# Editing a minibinder against a bacterial oxidase-family protein

The starting design is a helical minibinder of 64 residues that rests its first and third helices against its target, a bacterial pyridoxamine 5'-phosphate oxidase N-terminal domain-containing protein. All structures and binding outcomes here come from computation, and none has been measured.

Target sequence: MADTRMSVEERESFLADVHVGVLSVPRKEGAAPLTVPVWYDYSPGDEVWLITGQESLKGQLLEVGTPVALVAQTEDTPYKYVSVEGRVTKIEPTSNESDLKPMAIRYLGEQKGIAYAAGSNEVASIRVSIQPERWFTVDYAKT

Starting design: VSSDDEDDVRKYHKKVAKKIVKFLRSDEALSDPKLRENALEAAKVGFLIIASVPFSVVEEELKQ

Modelled complex:
Amino acid sequence: MADTRMSVEERESFLADVHVGVLSVPRKEGAAPLTVPVWYDYSPGDEVWLITGQESLKGQLLEVGTPVALVAQTEDTPYKYVSVEGRVTKIEPTSNESDLKPMAIRYLGEQKGIAYAAGSNEVASIRVSIQPERWFTVDYAKT
Amino acid sequence: VSSDDEDDVRKYHKKVAKKIVKFLRSDEALSDPKLRENALEAAKVGFLIIASVPFSVVEEELKQ
């Protein structure tokens, strides 16, 4: 039987590609976690980071030390996914030029990303850093 | 969030929507129709994903 697990290099490269991720954030005991799509960025070996509205539900739930899960997947064949359990290590105000604009360009392209950052400059948001701790991976292209 | 209070969620949504509409009505956006158009299109996705605000709230605010 073929091993469908990704190597360290494969999983980091996959996570570094542009995907709309799904973030799972714990709530109080007994409640289902908040599970929502996110834009994120990642460079191999580094932390994952994302931006969210400071007053949004996920922005209010995220604190330093919060355990989270992030899933990225392909939408077409060959099907692959990377699921990362991680922990929030840092929360800081978002810089429009160094955080929001590059993130928006990454997902929307240059023209729309620049426009998004310009229109959202006054929206309070936070940059959240997440250290990956555990990886679960499947690559169905492997036989 | 400590509550699923619909009033608090609606207040947050409206607060964010007012800020993007303020930009759309600014001299910067009005003097650059392409920037304004791109900002509207980008907000349809980015507000949902980053801010967790439905774009319909922005549309309602634009009618004010």

The binder's first helix runs from the target's Glu55 loop to the stretch between Ala118 and Val123. Its third helix crosses the target helix bearing Lys112, Ala115 and Tyr116, and ends beside the target's Trp39 and neighbouring strands. Each variant is built on the running best, initially the starting design, and compared with it.

## Along the target's Tyr116 helix

The first variant changes Phe23 to Arg in the binder's first helix, where the ring lies against the target's Ala118 and Gly119. It is a far poorer predicted binder, with no reliable placement on the target. Such small target residues probably leave a flat surface that suits a ring better than a flexible, charged chain.

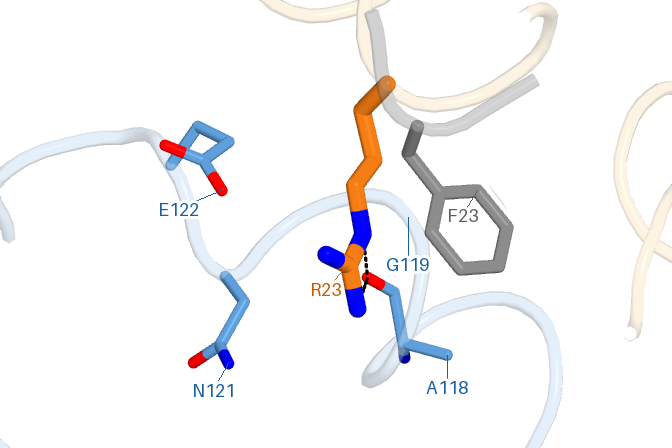
Phe23 to Arg, with the old side chain in gray, the new one in orange, and the target's Ala118, Gly119, Asn121 and Glu122 in blue. These views use one predicted model apiece and draw its polar contacts as dashes; the description keeps to bonds found in a majority of the models.

Next, Phe23 to His replaces the same ring, together with Glu28 to Gln at a second-helix position that has no steady target contact. By the score, this pair is far inferior. Its binding pose is uncertain. Histidine may be too small and polar to replace phenylalanine, though the two edits cannot be separated.

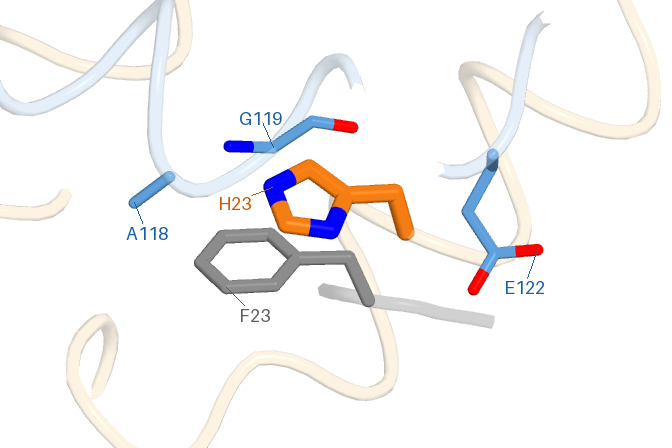
Phe23 to His, near the target's Ala118, Gly119 and Glu122.

On the binder's third helix, Ala42 to Val enlarges a side chain that touches the target's Tyr116. This variant is expected to be a weaker binder. Valine reaches the target's Lys112 as well, but the binder's Asn38 and Ala39 lose contact with that helix, and its Ile49 loses a backbone hydrogen bond. The added bulk may prop the helices apart.

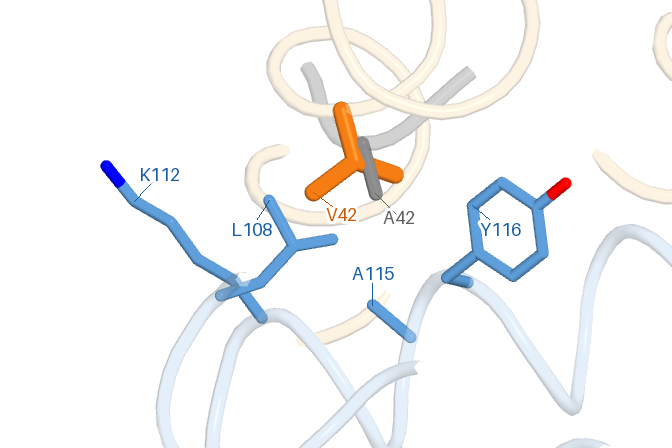
Ala42 to Val, among the target's Leu108, Lys112, Ala115 and Tyr116.

Phe23 to Gln puts an amide where the ring covers the target's Ala118 and Gly119. The result is a much poorer predicted binder. No dependable pose emerges, which is consistent with this patch preferring a nonpolar partner.

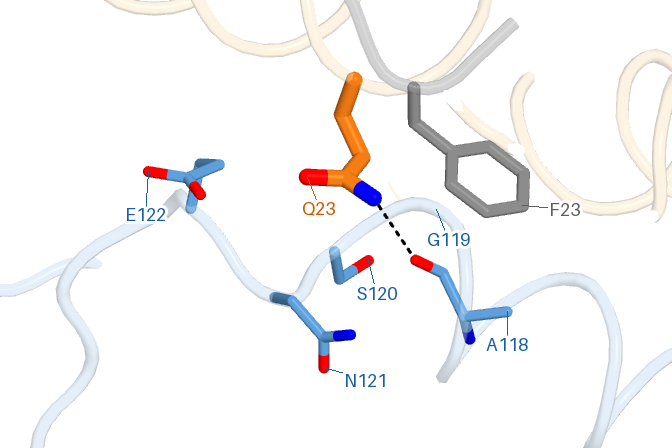
Phe23 to Gln, alongside the target's Ala118 through Glu122.

Ala42 to Met swaps the methyl group beside the target's Tyr116 for a long, unbranched chain. It is inferior by the score, and its position on the target is unresolved. Flexibility apparently does not make up for extra size here.

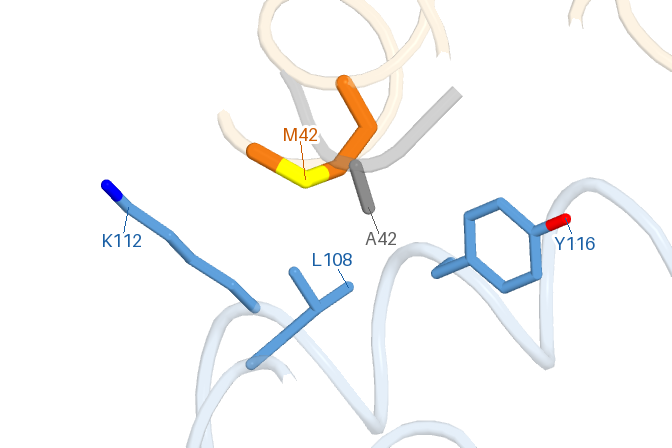
Ala42 to Met, with the target's Leu108, Lys112 and Tyr116.

## Around the end of the third helix

One variant combines Glu28 to Trp with Ser52 to Trp. The glutamate has no lasting target partner, while the serine, just past the third helix, hydrogen bonds to the target's Lys58. A far weaker binder is expected, and the complex cannot be modelled with confidence. Burdening a small polar site at position 52 with a large ring is a plausible cause, but either edit could contribute.

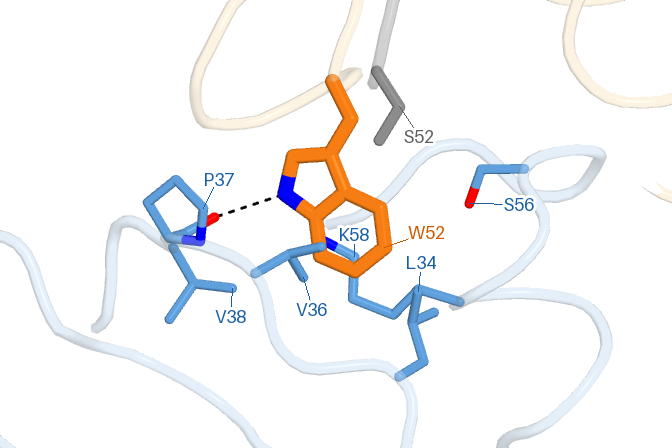
Ser52 to Trp, near the target's Val36, Pro37, Val38, Ser56 and Lys58.

Another pairs Ile49 to Met with Ala51 to Asn. The isoleucine sits against the target's Pro37, Val38 and Trp39, its backbone bonding to Lys58, while the alanine only grazes the target's Gly53 and Ser56. Together they give a better predicted binder, which becomes the running best.

Methionine contacts the target's Val20, Pro37 and Trp39, and asparagine hydrogen bonds to the backbone of the target's Gly53. Longer nonpolar reach and a new polar contact may outweigh the losses, which include the binder's Ile50 bond to Gly53 and its Val16 contact with the target's Val123. Neither edit can take the credit alone.

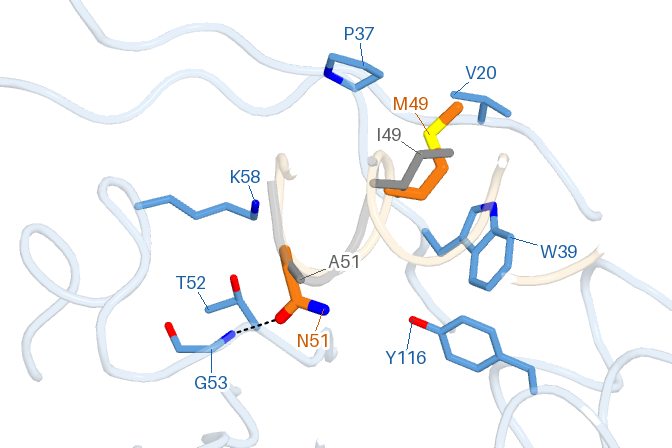
Ile49 to Met and Ala51 to Asn, with target residues including Val20, Pro37, Trp39 and Gly53.

With both edits retained, Phe47 to Leu replaces a binder ring that leans on the target's Tyr116. This variant is superior by the score and is carried forward. Leucine still meets Tyr116, while the binder's Val16 regains the target's Val123 and the binder's Ile20 shifts from the target's Gly119 to Ser120. The smaller side chain may let the first helix settle more comfortably.

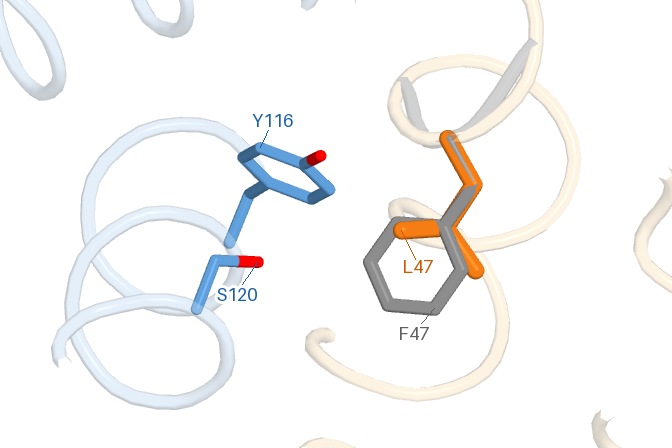
Phe47 to Leu, beside the target's Tyr116 and Ser120.

## The target's loops at Glu55 and Trp39

Tyr12 to Glu removes a first-helix ring that rests on the target's Glu55 and Ser56. Binding is expected to weaken. The new glutamate touches only Glu55, so it probably covers less of the loop while bringing like charges together.

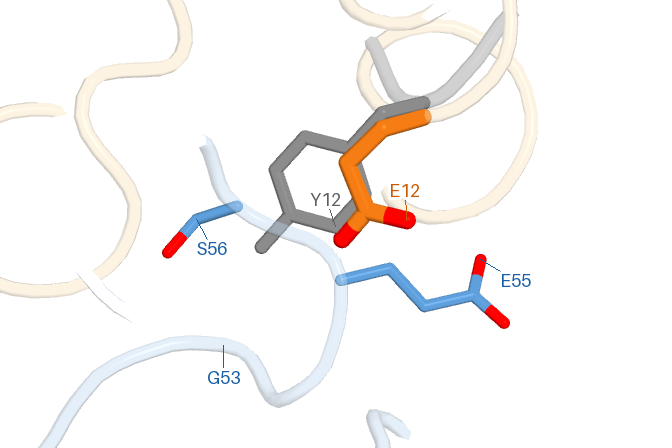
Tyr12 to Glu, facing the target's Gly53, Glu55 and Ser56.

Val45 to Ala trims a binder side chain in contact with the target's Trp39. Predicted binding is essentially unchanged, and the running best keeps valine. Alanine still reaches Trp39, suggesting that valine's extra carbons add little.

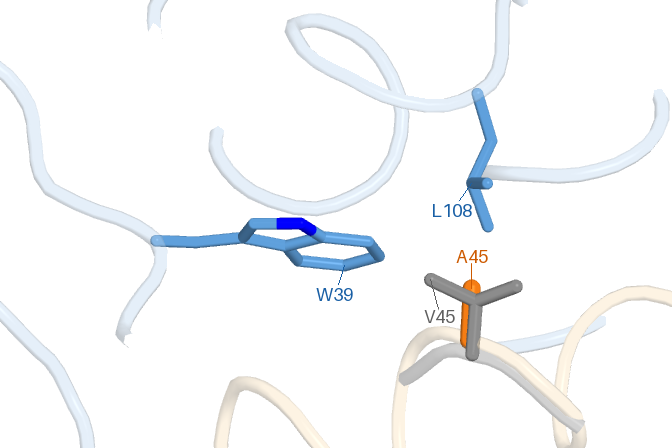
Val45 to Ala, with the target's Trp39 and Leu108.

## The target surface from Leu108 to Glu122

In the running best, the binder's Ala42 touches the target's Lys112 and Tyr116. Changing Ala42 to Phe yields a far poorer predicted binder. The ring extends to the target's Leu108, but the binder's Asn38 comes off the target's Lys112, and the binder's Ala39 off Ala115. The salt bridge from the binder's Lys22 to the target's Glu122 also disappears. Despite some new contacts elsewhere, the ring seems to push the binder out of its seat.

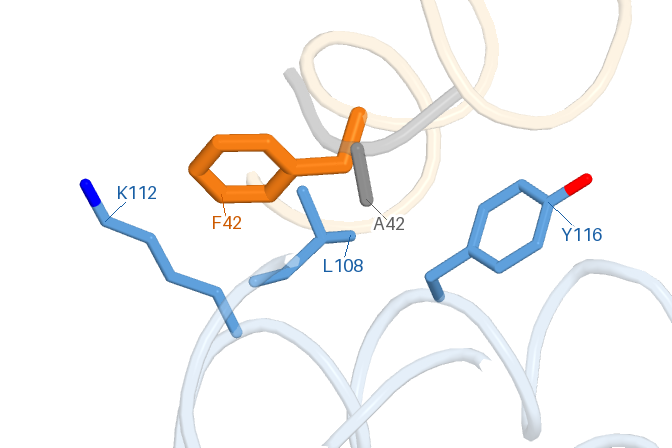
Ala42 to Phe, among the target's Leu108, Lys112 and Tyr116.

Leu35 to Val shortens a third-helix residue lying against the target's Ala115. The variant is greatly inferior by the score. Valine hardly reaches Ala115, so leucine's length is probably needed to close this gap.

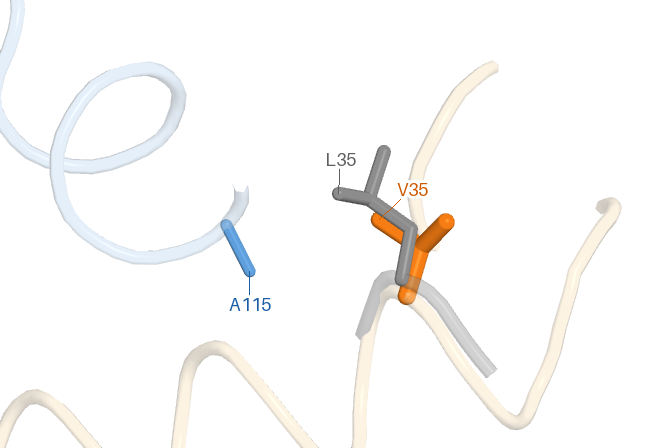
Leu35 to Val, opposite the target's Ala115.

Phe23 to Trp and Ala42 to Ile enlarge two binder residues at once, the first over the target's Ala118 and Gly119, the second against its Lys112 and Tyr116. This combination is expected to bind much more weakly. Tryptophan keeps only Gly119, isoleucine keeps both partners, and the binder's Lys22 salt bridge and Ala39 contact are lost. Poor fit at either site could be responsible.

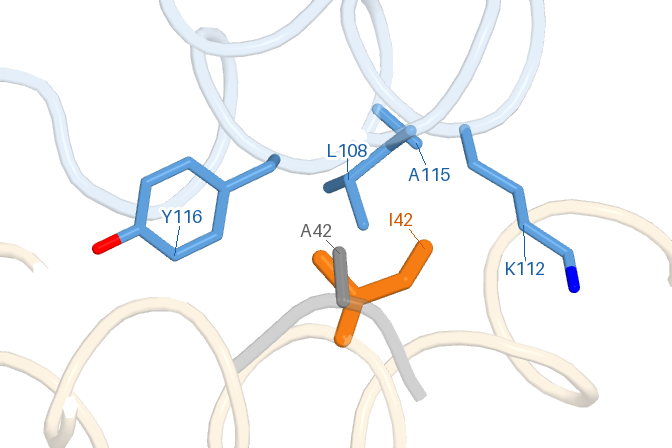
Ala42 to Ile, with the target's Leu108, Lys112, Ala115 and Tyr116.

Ala42 to Leu, made alone, alters the same contact with the target's Lys112 and Tyr116. It makes a much poorer predicted binder. Leucine adds the target's Leu108, but the binder's Asn38 contact and Lys22 salt bridge give way. Every larger residue tried here comes with a worse prediction, suggesting that the helices need to sit close.

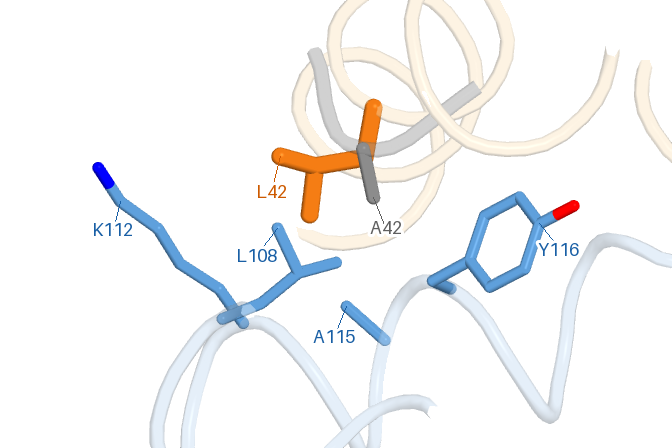
Ala42 to Leu, beside the target's Leu108, Lys112, Ala115 and Tyr116.

Lys15 to Ala comes with Phe23 to Leu. The binder's lysine forms a salt bridge with the target's Glu55, and the ring covers the target's Ala118 and Gly119. By the score, the variant is far inferior. Alanine holds no steady contact, leucine meets the target's Glu122 instead of the ring's partners, and the binder's Lys22 loses its salt bridge. Lost charge pairing and lost ring coverage may both matter.

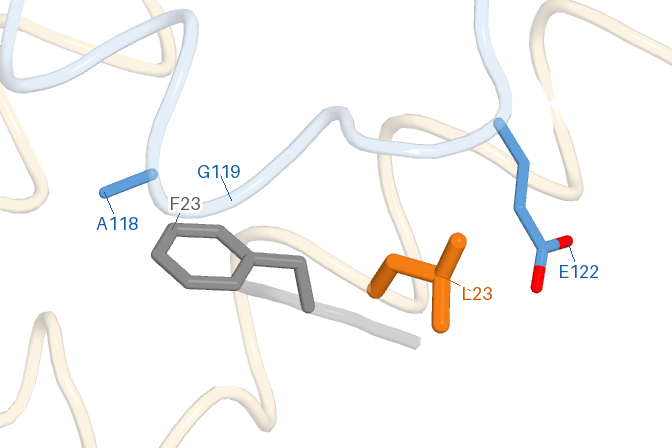
Phe23 to Leu, near the target's Ala118, Gly119 and Glu122.

## From the target's Ile51 strand to Leu57

Ile50 to Asp changes a binder residue nestled among the target's Trp39, Ile51 and Tyr116, with backbone hydrogen bonds to Thr52 and Lys58. The expectation is a weaker binder. Aspartate preserves those bonds and adds one to Tyr116, but loses touch with Trp39 and Ile51. The added bond probably cannot repay the cost of placing a charge in nonpolar surroundings.

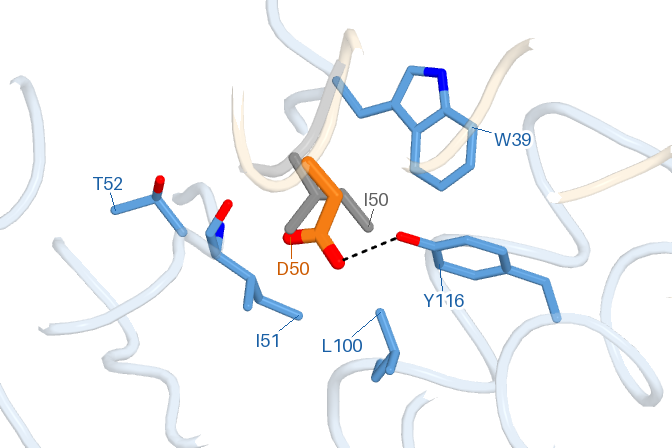
Ile50 to Asp, among the target's Trp39, Ile51, Thr52, Leu100 and Tyr116.

Asp8 to Tyr alters a position early in the binder's first helix that has no consistent target contact. It gives a better predicted binder and becomes the running best. Tyrosine lies against the target's Glu55 and Leu57 and hydrogen bonds to the Glu55 backbone. It likely helps by extending the interface, and removing a negative charge near Glu55 may help too.

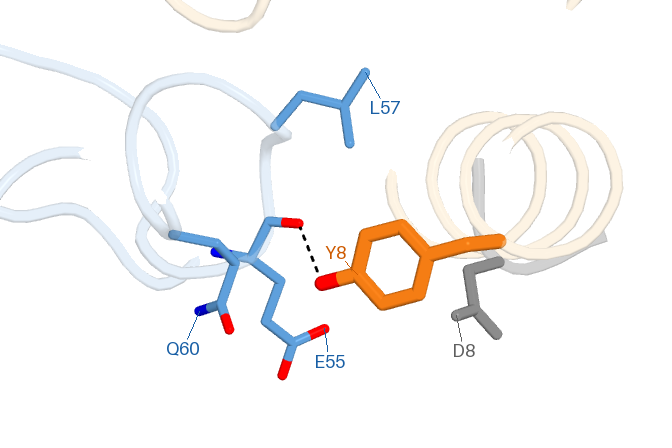
Asp8 to Tyr, with the target's Glu55, Leu57 and Gln60.

## The whole interface

The overall best design carries Asp8 to Tyr, Phe47 to Leu, Ile49 to Met and Ala51 to Asn. It is a far better predicted binder than the start, with a confidently modelled interface.

Final design: VSSDDEDYVRKYHKKVAKKIVKFLRSDEALSDPKLRENALEAAKVGLLMINSVPFSVVEEELKQ

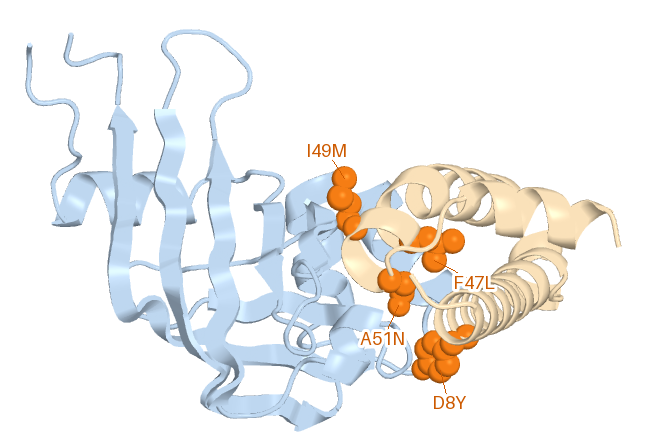
The final complex, with the target in pale blue, the binder in pale orange and the side chains that differ from the start as orange spheres.

Along the target's Tyr116 helix, the predictions favor closely sized nonpolar residues on the binder: phenylalanine at 23, leucine at 35 and 47, and a small alanine at 42. Near the target's Trp39 and strands, they favor a hydrophobic isoleucine at binder position 50, flanked by Met49 and Asn51 as a pair. Position 45 accepts valine or alanine.

At the target's Glu55 loop, the predictions prefer tyrosines at binder positions 8 and 12. The best design also keeps Lys15 and Lys22 opposite the target's Glu55 and Glu122, although neither lysine is tested alone. The binder edits to avoid, on these predictions, are added bulk at 42, a polar residue at 23, a shorter chain at 35, and a negative charge at 12 or 50.